Client: The site on the lichenan-specific phosphotransferase enzyme IIB component mixes greasy methionines and tyrosines with polar side chains and exposed backbone. How does a binder cover such a surface without stranding polar groups away from water?

Target: MTTKIFLCCAAGMSTSMVVNNMLKAAEERKVDVEIKAYSISEFEDVVNQYDICLVAPQVSYKFNDFNKRCEEEGKKCAKINMMLYGTLNGDEILTQALALKSS

Starting minibinder: NNLTKAERKRKMKELMAPEFLEGARQALAEKEKLKEAEEEGDEKEAEKIRETIRAIQFLILLRAKITGNNLEDLDAEAMRRVFSQ

Predicted structure:
């Protein structure tokens, strides 16, 4: 089964790098994922299409609102750790996202 | 694709250079919004903007350190404005 993850962020090159690094980690682990980034204005359009919402540090003030909405839709939500996002550590971000699904 | 740590850092340095300039533009735009929110007395909006600025500043500094980019070489005036009070 495909785990569908979206990152909610201000779109930019660094967000694309994080997504690409998460996809590389998933490929190496042979985990079936779909990962895409969206702006905060796109959240309501896509939240029902995904299993997990990850909130980027630059928009962390949205976390409480997004988490409440995700809970209402039976979805999981978490803030992306600032250090992991800053170092583009897609492997650990993926690990933490997948742990949300199983919790 | 067994890149060394040094080779991986060099590739990331090249890829990240434009991102620093975009981050600086975003931080400066947010600083302008912050002035407006403070002048209007809108402290909820001002705090949201301060959180955003702090995140941008932290990411610029952290990524410059890990990629070996020199922010002064990229745009010293912009970076001084980003990190000034």
């Amino acid at each position: 089964m495909t785990t569908k993850i979206f990152l909610c962020c201000a779109a930019g090159m660094s967000t694309s790098m994080v997504v690409n690094n998460m996809l590389k980690a998933a490929e190496e682990r042979k985990v079936d994922v779909e990962i895409k980034a969206y702006s905060i204005s796109e959240f309501e359009d896509v939240v029902n299409q995904y299993d997990i919402c990850l909130v980027a540090p630059q928009v962390s003030y949205k976390f409480n609102d997004f988490n409440k909405r995700c809970e209402e839709e039976g979805k999981k939500c978490a803030k992306i750790n600032m250090m992991l996002y800053g170092t583009l550590n897609g492997d650990e971000i993926l690990t933490q996202a997948l742990a949300l699904k199983s919790s | 694709n067994n890149l060394t740590k040094a080779e991986r850092k060099r590739k990331m340095k090249e890829l990240m250079a434009p991102e620093f300039l975009e981050g600086a533009r975003q931080a400066l735009a947010e600083k302008e919004k912050l002035k407006e929110a403070e002048e209007e007395g809108d402290e909820k909006e001002a705090e949201k903007i301060r959180e955003t600025i702090r995140a941008i500043q932290f990411l610029i500094l952290l990524r410059a350190k890990i990629t070996g980019n020199n922010l002064e070489d990229l745009d010293a005036e912009a970076m001084r404005r980003v990190f000034s009070q």

Consultant: We can compare variants, each against the current lead. Every structure and outcome here is predicted from modelled complexes, not measured. Swaps are always in the binder, and the residues they touch are the target's.

Client: Take Glu19Met, in helix 1. The glutamate lies against target Met13 and Ser14, hydrogen-bonding to both backbones and the serine side chain.

Consultant: The modelled interface improves, and this becomes the current lead. Met19 rests on target Ser14, Met17 and Leu88, while binder Glu22 takes up a bond to the Met13 backbone. The methionine probably adds nonpolar cover while its neighbor meets the polar need.

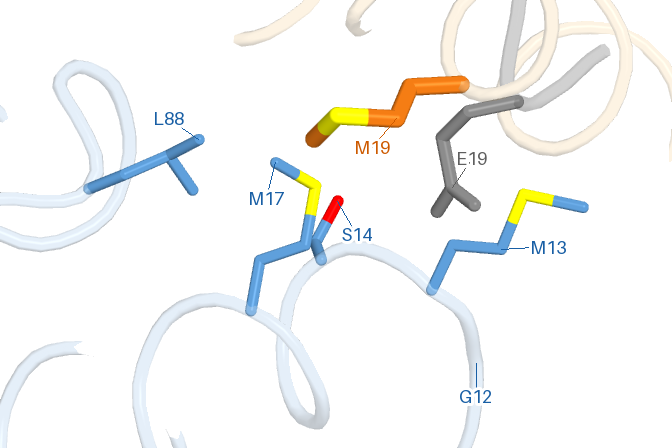
Glu19Met, with the old side chain gray, the new one orange, and target residues including Met13, Ser14, Met17 and Leu88 blue. Throughout, dashed lines are the polar contacts of just the one model drawn; the text follows the consensus of the predictions, so the two can differ.

Client: What about Met19Glu, Ala37Glu and Ala55Asn? Met19 has those contacts, Ala37 has no steady partner, and Ala55, in helix 2, sits against target Pro57 and Met82.

Consultant: The calculation strongly disfavors them and finds no reliable binding arrangement. Undoing the methionine probably hurts, and asparagine may crowd its site.

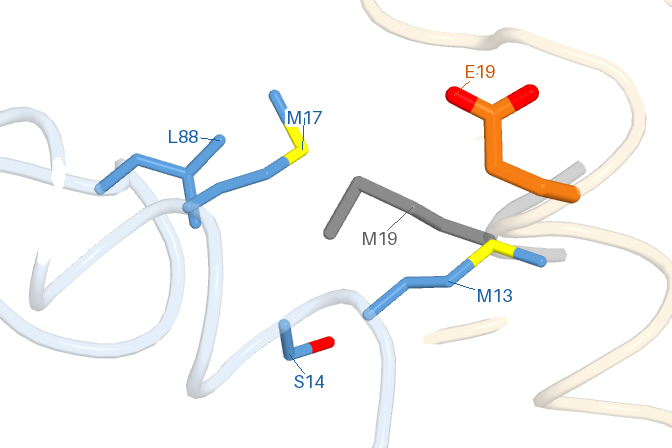
Met19Glu, overlaid on the earlier pose, near target Met13, Ser14, Met17 and Leu88.

Client: And Lys48Trp, Leu62His and Ile66Tyr, along helix 2? Lys48 touches target Tyr61, Leu62 meets Met83 and Gly86, and Ile66 meets Thr87.

Consultant: This is expected to be a much weaker binder, and its placement is uncertain. Polar histidine may suit the methionine patch poorly, but no swap is isolated.

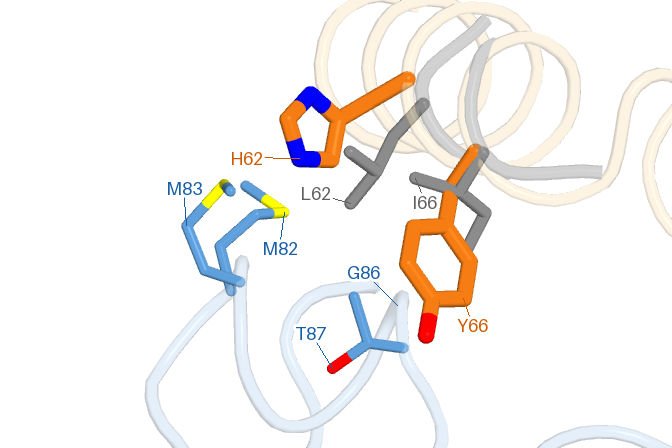
Leu62His and Ile66Tyr, overlaid on the earlier pose, near target Met83, Gly86 and Thr87.

Client: Consider Gln26Glu, Leu59Ile and Ala76Lys. Gln26 bonds to the target's Ala11 backbone, Leu59 covers Gln58, Met82 and Tyr85, and Ala76, in helix 3, has no regular contact.

Consultant: The prediction hardly moves, so the current lead stays. Glu26 only grazes target Ala11 and Gln58, Ile59 meets Pro57, Tyr85 and Gly86, and Lys76 stays free. Binder Arg63 loses its bond to Tyr85, so small gains and losses may cancel.

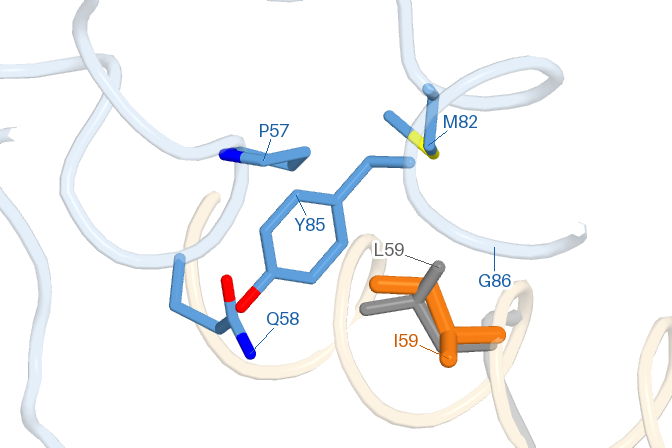
Leu59Ile among target Pro57, Gln58, Met82, Tyr85 and Gly86.

Client: How do Met19His and Thr52Leu fare? Met19 touches target Ser14, Met17 and Leu88, while Thr52 leans on Gln58 and bonds to its backbone.

Consultant: The modelled interface deteriorates sharply, leaving no dependable geometry. Histidine is stiffer and more polar than methionine, and leucine lacks threonine's hydroxyl; either could matter.

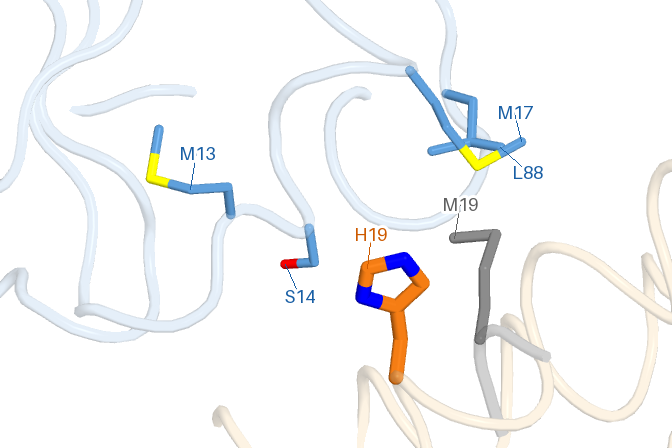
Met19His beside target Met13, Ser14, Met17 and Leu88.

Client: What of Ala55Lys and Ile66Leu? The alanine contacts target Pro57 and Met82, the isoleucine Thr87.

Consultant: The pair is disfavored by the calculation. Leu66 keeps Thr87, while Lys55 keeps Met82 and bonds to target Ser60 but leaves Pro57. The new bond may not repay fitting a long, charged chain there.

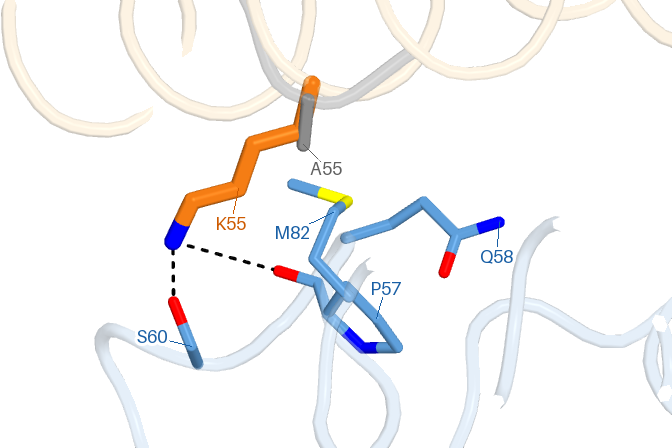
Ala55Lys near target Pro57, Ser60 and Met82.

Client: And Ser84Asn, at a loop position with no lasting target contact?

Consultant: Predicted binding is essentially unchanged. Asparagine finds no partner either, presumably being too distant.

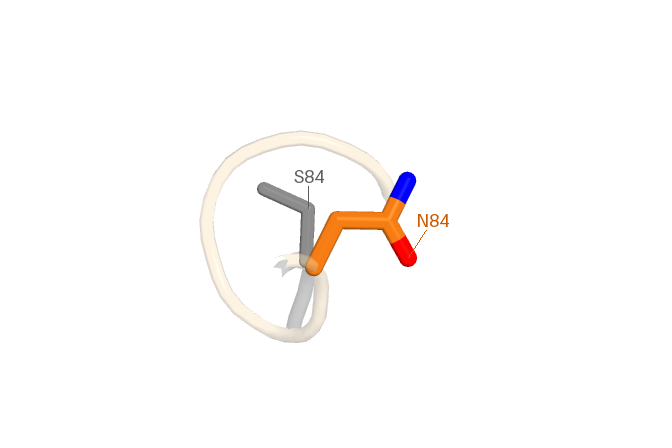
Ser84Asn, with no target residue close enough to draw.

Client: Take Glu22Asp with Glu51Lys. Glu22 lies on target Gly12 and Met13, bonding to the latter's backbone; Glu51 just brushes Ser60 and Tyr61.

Consultant: The calculation is indifferent. The shorter Asp22 keeps the backbone bond, and Lys51 has no steady contact, so apparently little of value changes.

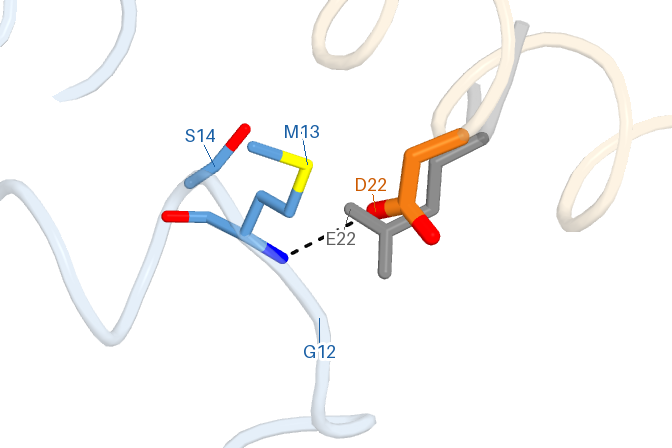
Glu22Asp beside target Gly12, Met13 and Ser14.

Client: What does Ala55Leu do alone, where alanine meets target Pro57 and Met82?

Consultant: It gives a much weaker expected binder that cannot be placed reliably. Leucine is nonpolar too, which suggests the trouble is space.

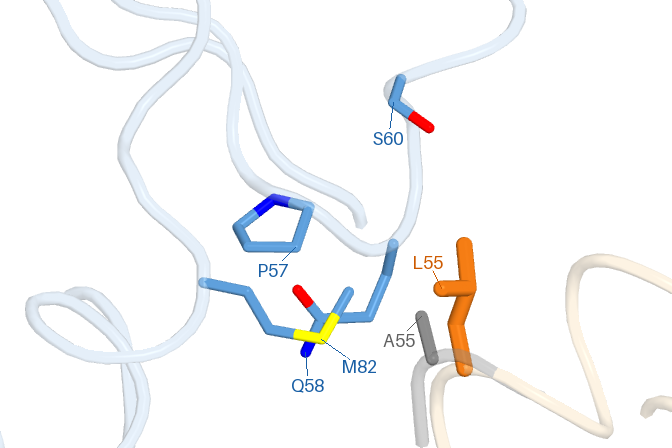
Ala55Leu near target Pro57, Gln58 and Met82.

Client: And Ala55Trp, at that same contact?

Consultant: The modelled interface deteriorates, again without a trustworthy arrangement. Crowding is plausible, though the contacts don't explain why tryptophan costs less than leucine.

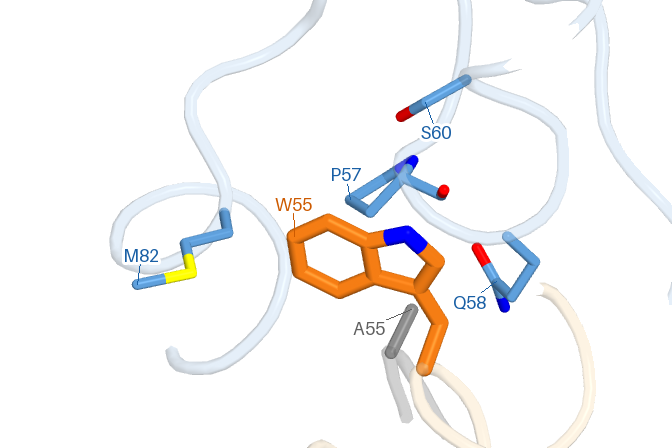
Ala55Trp near target Pro57, Gln58 and Met82.

Client: Consider Glu30Leu with Leu59Ile. Glu30, in helix 1, has no stable partner; Leu59 covers target Gln58, Met82 and Tyr85.

Consultant: This variant is favored by the calculation and becomes the current lead. Leu30 reaches target Tyr61, and Ile59 sits on Pro57 and Gly86. Binder Glu22 gains bonds to Ser14 and Gln26 meets Gln58, though Thr52 loses its backbone bond. Leucine against the aromatic ring is a plausible gain, but neither swap appears alone.

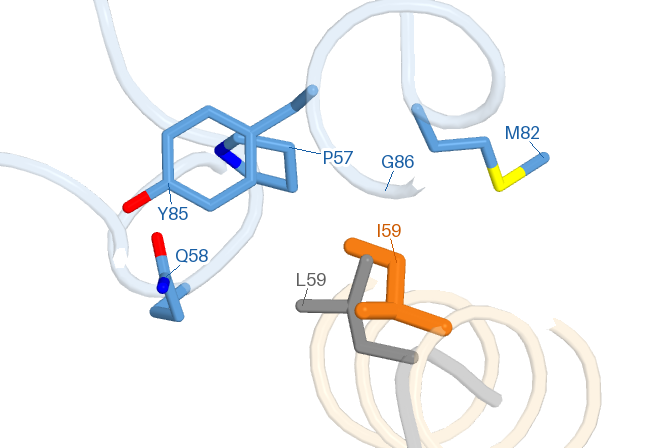
Leu59Ile with target Pro57, Gln58, Met82, Tyr85 and Gly86.

Client: How about Met19Ile, Glu22Gln and Ala55Met? Met19 now touches target Met13 and Met17, Glu22 bonds to Met13 and Ser14, and Ala55 meets Met82.

Consultant: Expected binding falls steeply, and no clear docking emerges. Another enlargement at binder position 55 is suspect, although the other swaps may contribute.

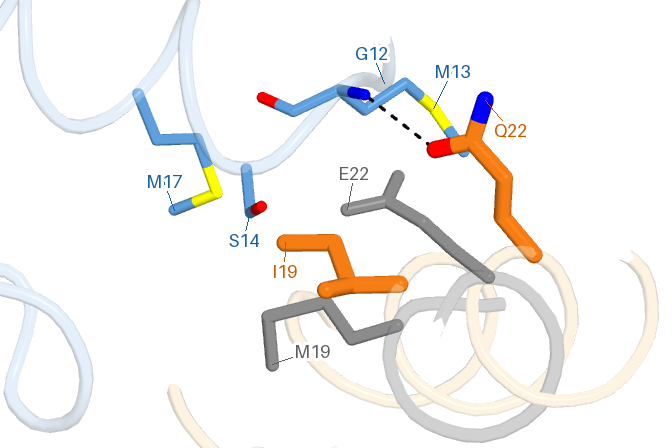
Glu22Gln and Met19Ile beside target Gly12, Met13, Ser14 and Met17.

Client: And Leu15Met, Glu22Tyr and Arg63Glu? Leu15 has no steady contact, and Glu22 holds those bonds. Arg63, in helix 2, bonds to target Ser14 and the backbones of Tyr85 and Gly86.

Consultant: The calculation heavily disfavors this variant and leaves its position unresolved. Glutamate cannot replace arginine as a hydrogen-bond donor, which is one possible cause.

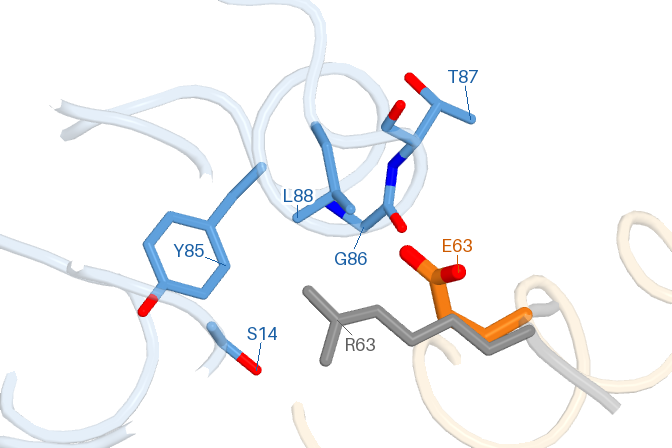
Arg63Glu, overlaid on the earlier pose, near target Ser14, Tyr85 and Gly86.

Client: What about Arg63Asn alone, starting from those same bonds?

Consultant: The modelled interface deteriorates badly, with no credible placement. This isolates the arginine: asparagine can donate hydrogen bonds, but is probably too short to bridge the two stretches of target.

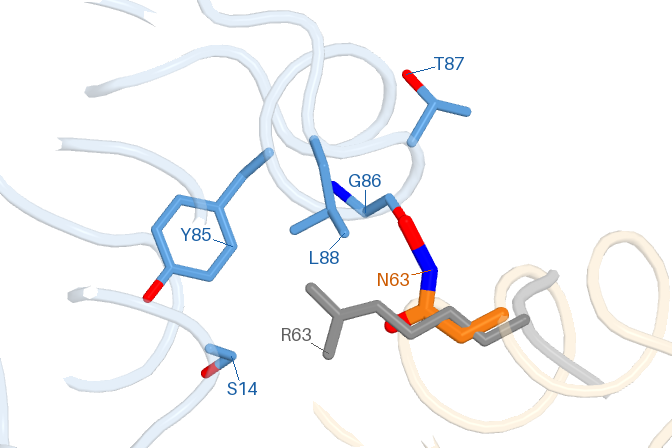
Arg63Asn near target Ser14, Tyr85 and Gly86.

Client: Take Met16Trp, in helix 1, where the current lead makes no consistent contact.

Consultant: The outcome is about level. Trp16 reaches target Leu88, but perhaps too peripherally to matter.

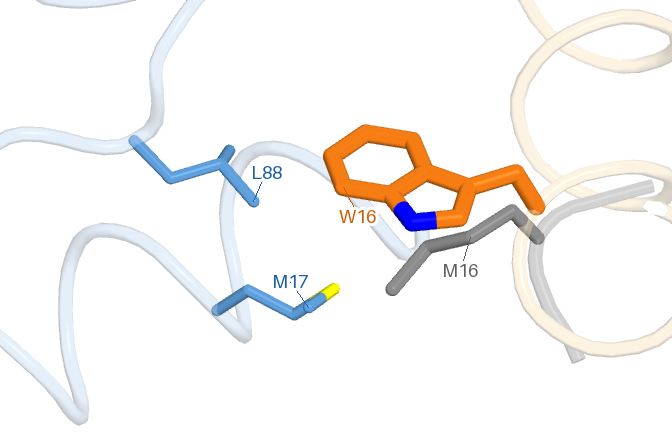
Met16Trp beside target Met17 and Leu88.

Client: And Glu22Leu with Lys48Trp? Glu22 bonds to target Met13 and Ser14, and Lys48 lies on Tyr61.

Consultant: Predicted binding holds steady, so neither is kept. Leu22 merely skims target Gly12, while Trp48 covers Tyr61 and Asn64. Binder Ala55 regains Pro57, and Gln26 leaves Gln58. Added packing may offset the lost bonds, or those bonds may be worth little.

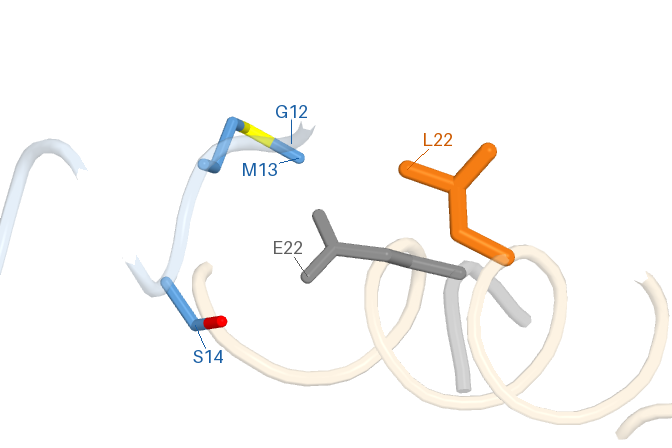
Glu22Leu beside target Gly12, Met13 and Ser14.

Client: Consider Phe20Ile, Gln26Glu and Lys48Arg. Phe20 has no regular partner, Gln26 touches target Ala10 and Gln58, and Lys48 touches Tyr61.

Consultant: This is expected to be a much stronger binder, and becomes the current lead. Ile20 stays out of contact, Glu26 keeps Gln58, and Arg48 keeps Tyr61, while binder Glu22 loses its bond to the Ser14 side chain. Arginine's flat, charged end may suit the ring, but the contacts don't explain so large a gain, and no single swap can take the credit.

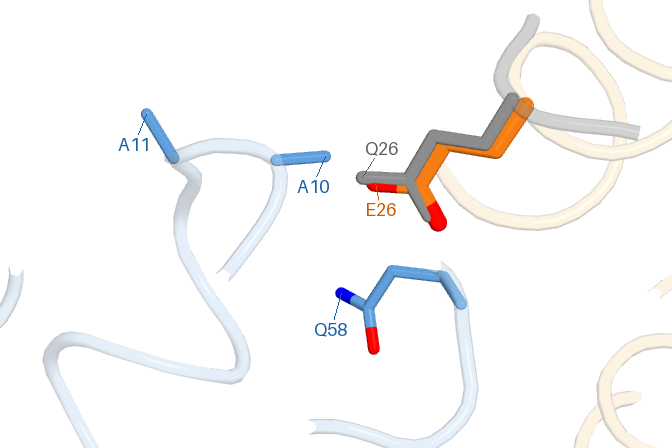
Gln26Glu near target Ala10, Ala11 and Gln58.

Client: Which design comes out best overall?

Consultant: That one, carrying Glu19Met, Phe20Ile, Gln26Glu, Glu30Leu, Lys48Arg and Leu59Ile. Its interface is modelled with confidence, and it is predicted to bind far better than the start.

Its sequence: NNLTKAERKRKMKELMAPMILEGAREALALKEKLKEAEEEGDEKEAERIRETIRAIQFIILLRAKITGNNLEDLDAEAMRRVFSQ

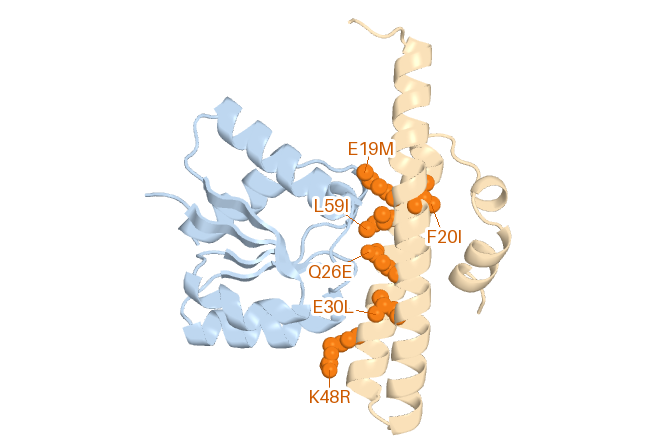
The final complex, with the target pale blue, the binder pale orange, and side chains that differ from the start as orange spheres.

Client: So what does this target want from a binder?

Consultant: The predictions favor a long hydrogen-bond donor, Arg63, bridging target Ser14 and the Tyr85 and Gly86 backbones, and a flexible, nonpolar Met19 against target Met17 and Leu88. In the best model, binder Phe58, Ile59 and Leu62 cover the patch around target Met82 and Met83. Binder Leu30, Arg48 and Thr52 surround target Tyr61, with the threonine also hydrogen-bonding there. Binder Glu22 meets the target's Met13 and Ser14 backbones, though it appears replaceable in some combinations.

The predictions argue against shortening Arg63, putting polar residues at binder position 19, or enlarging Ala55. Every variant with a bigger residue at position 55 is disfavored, whether that side chain is polar or greasy.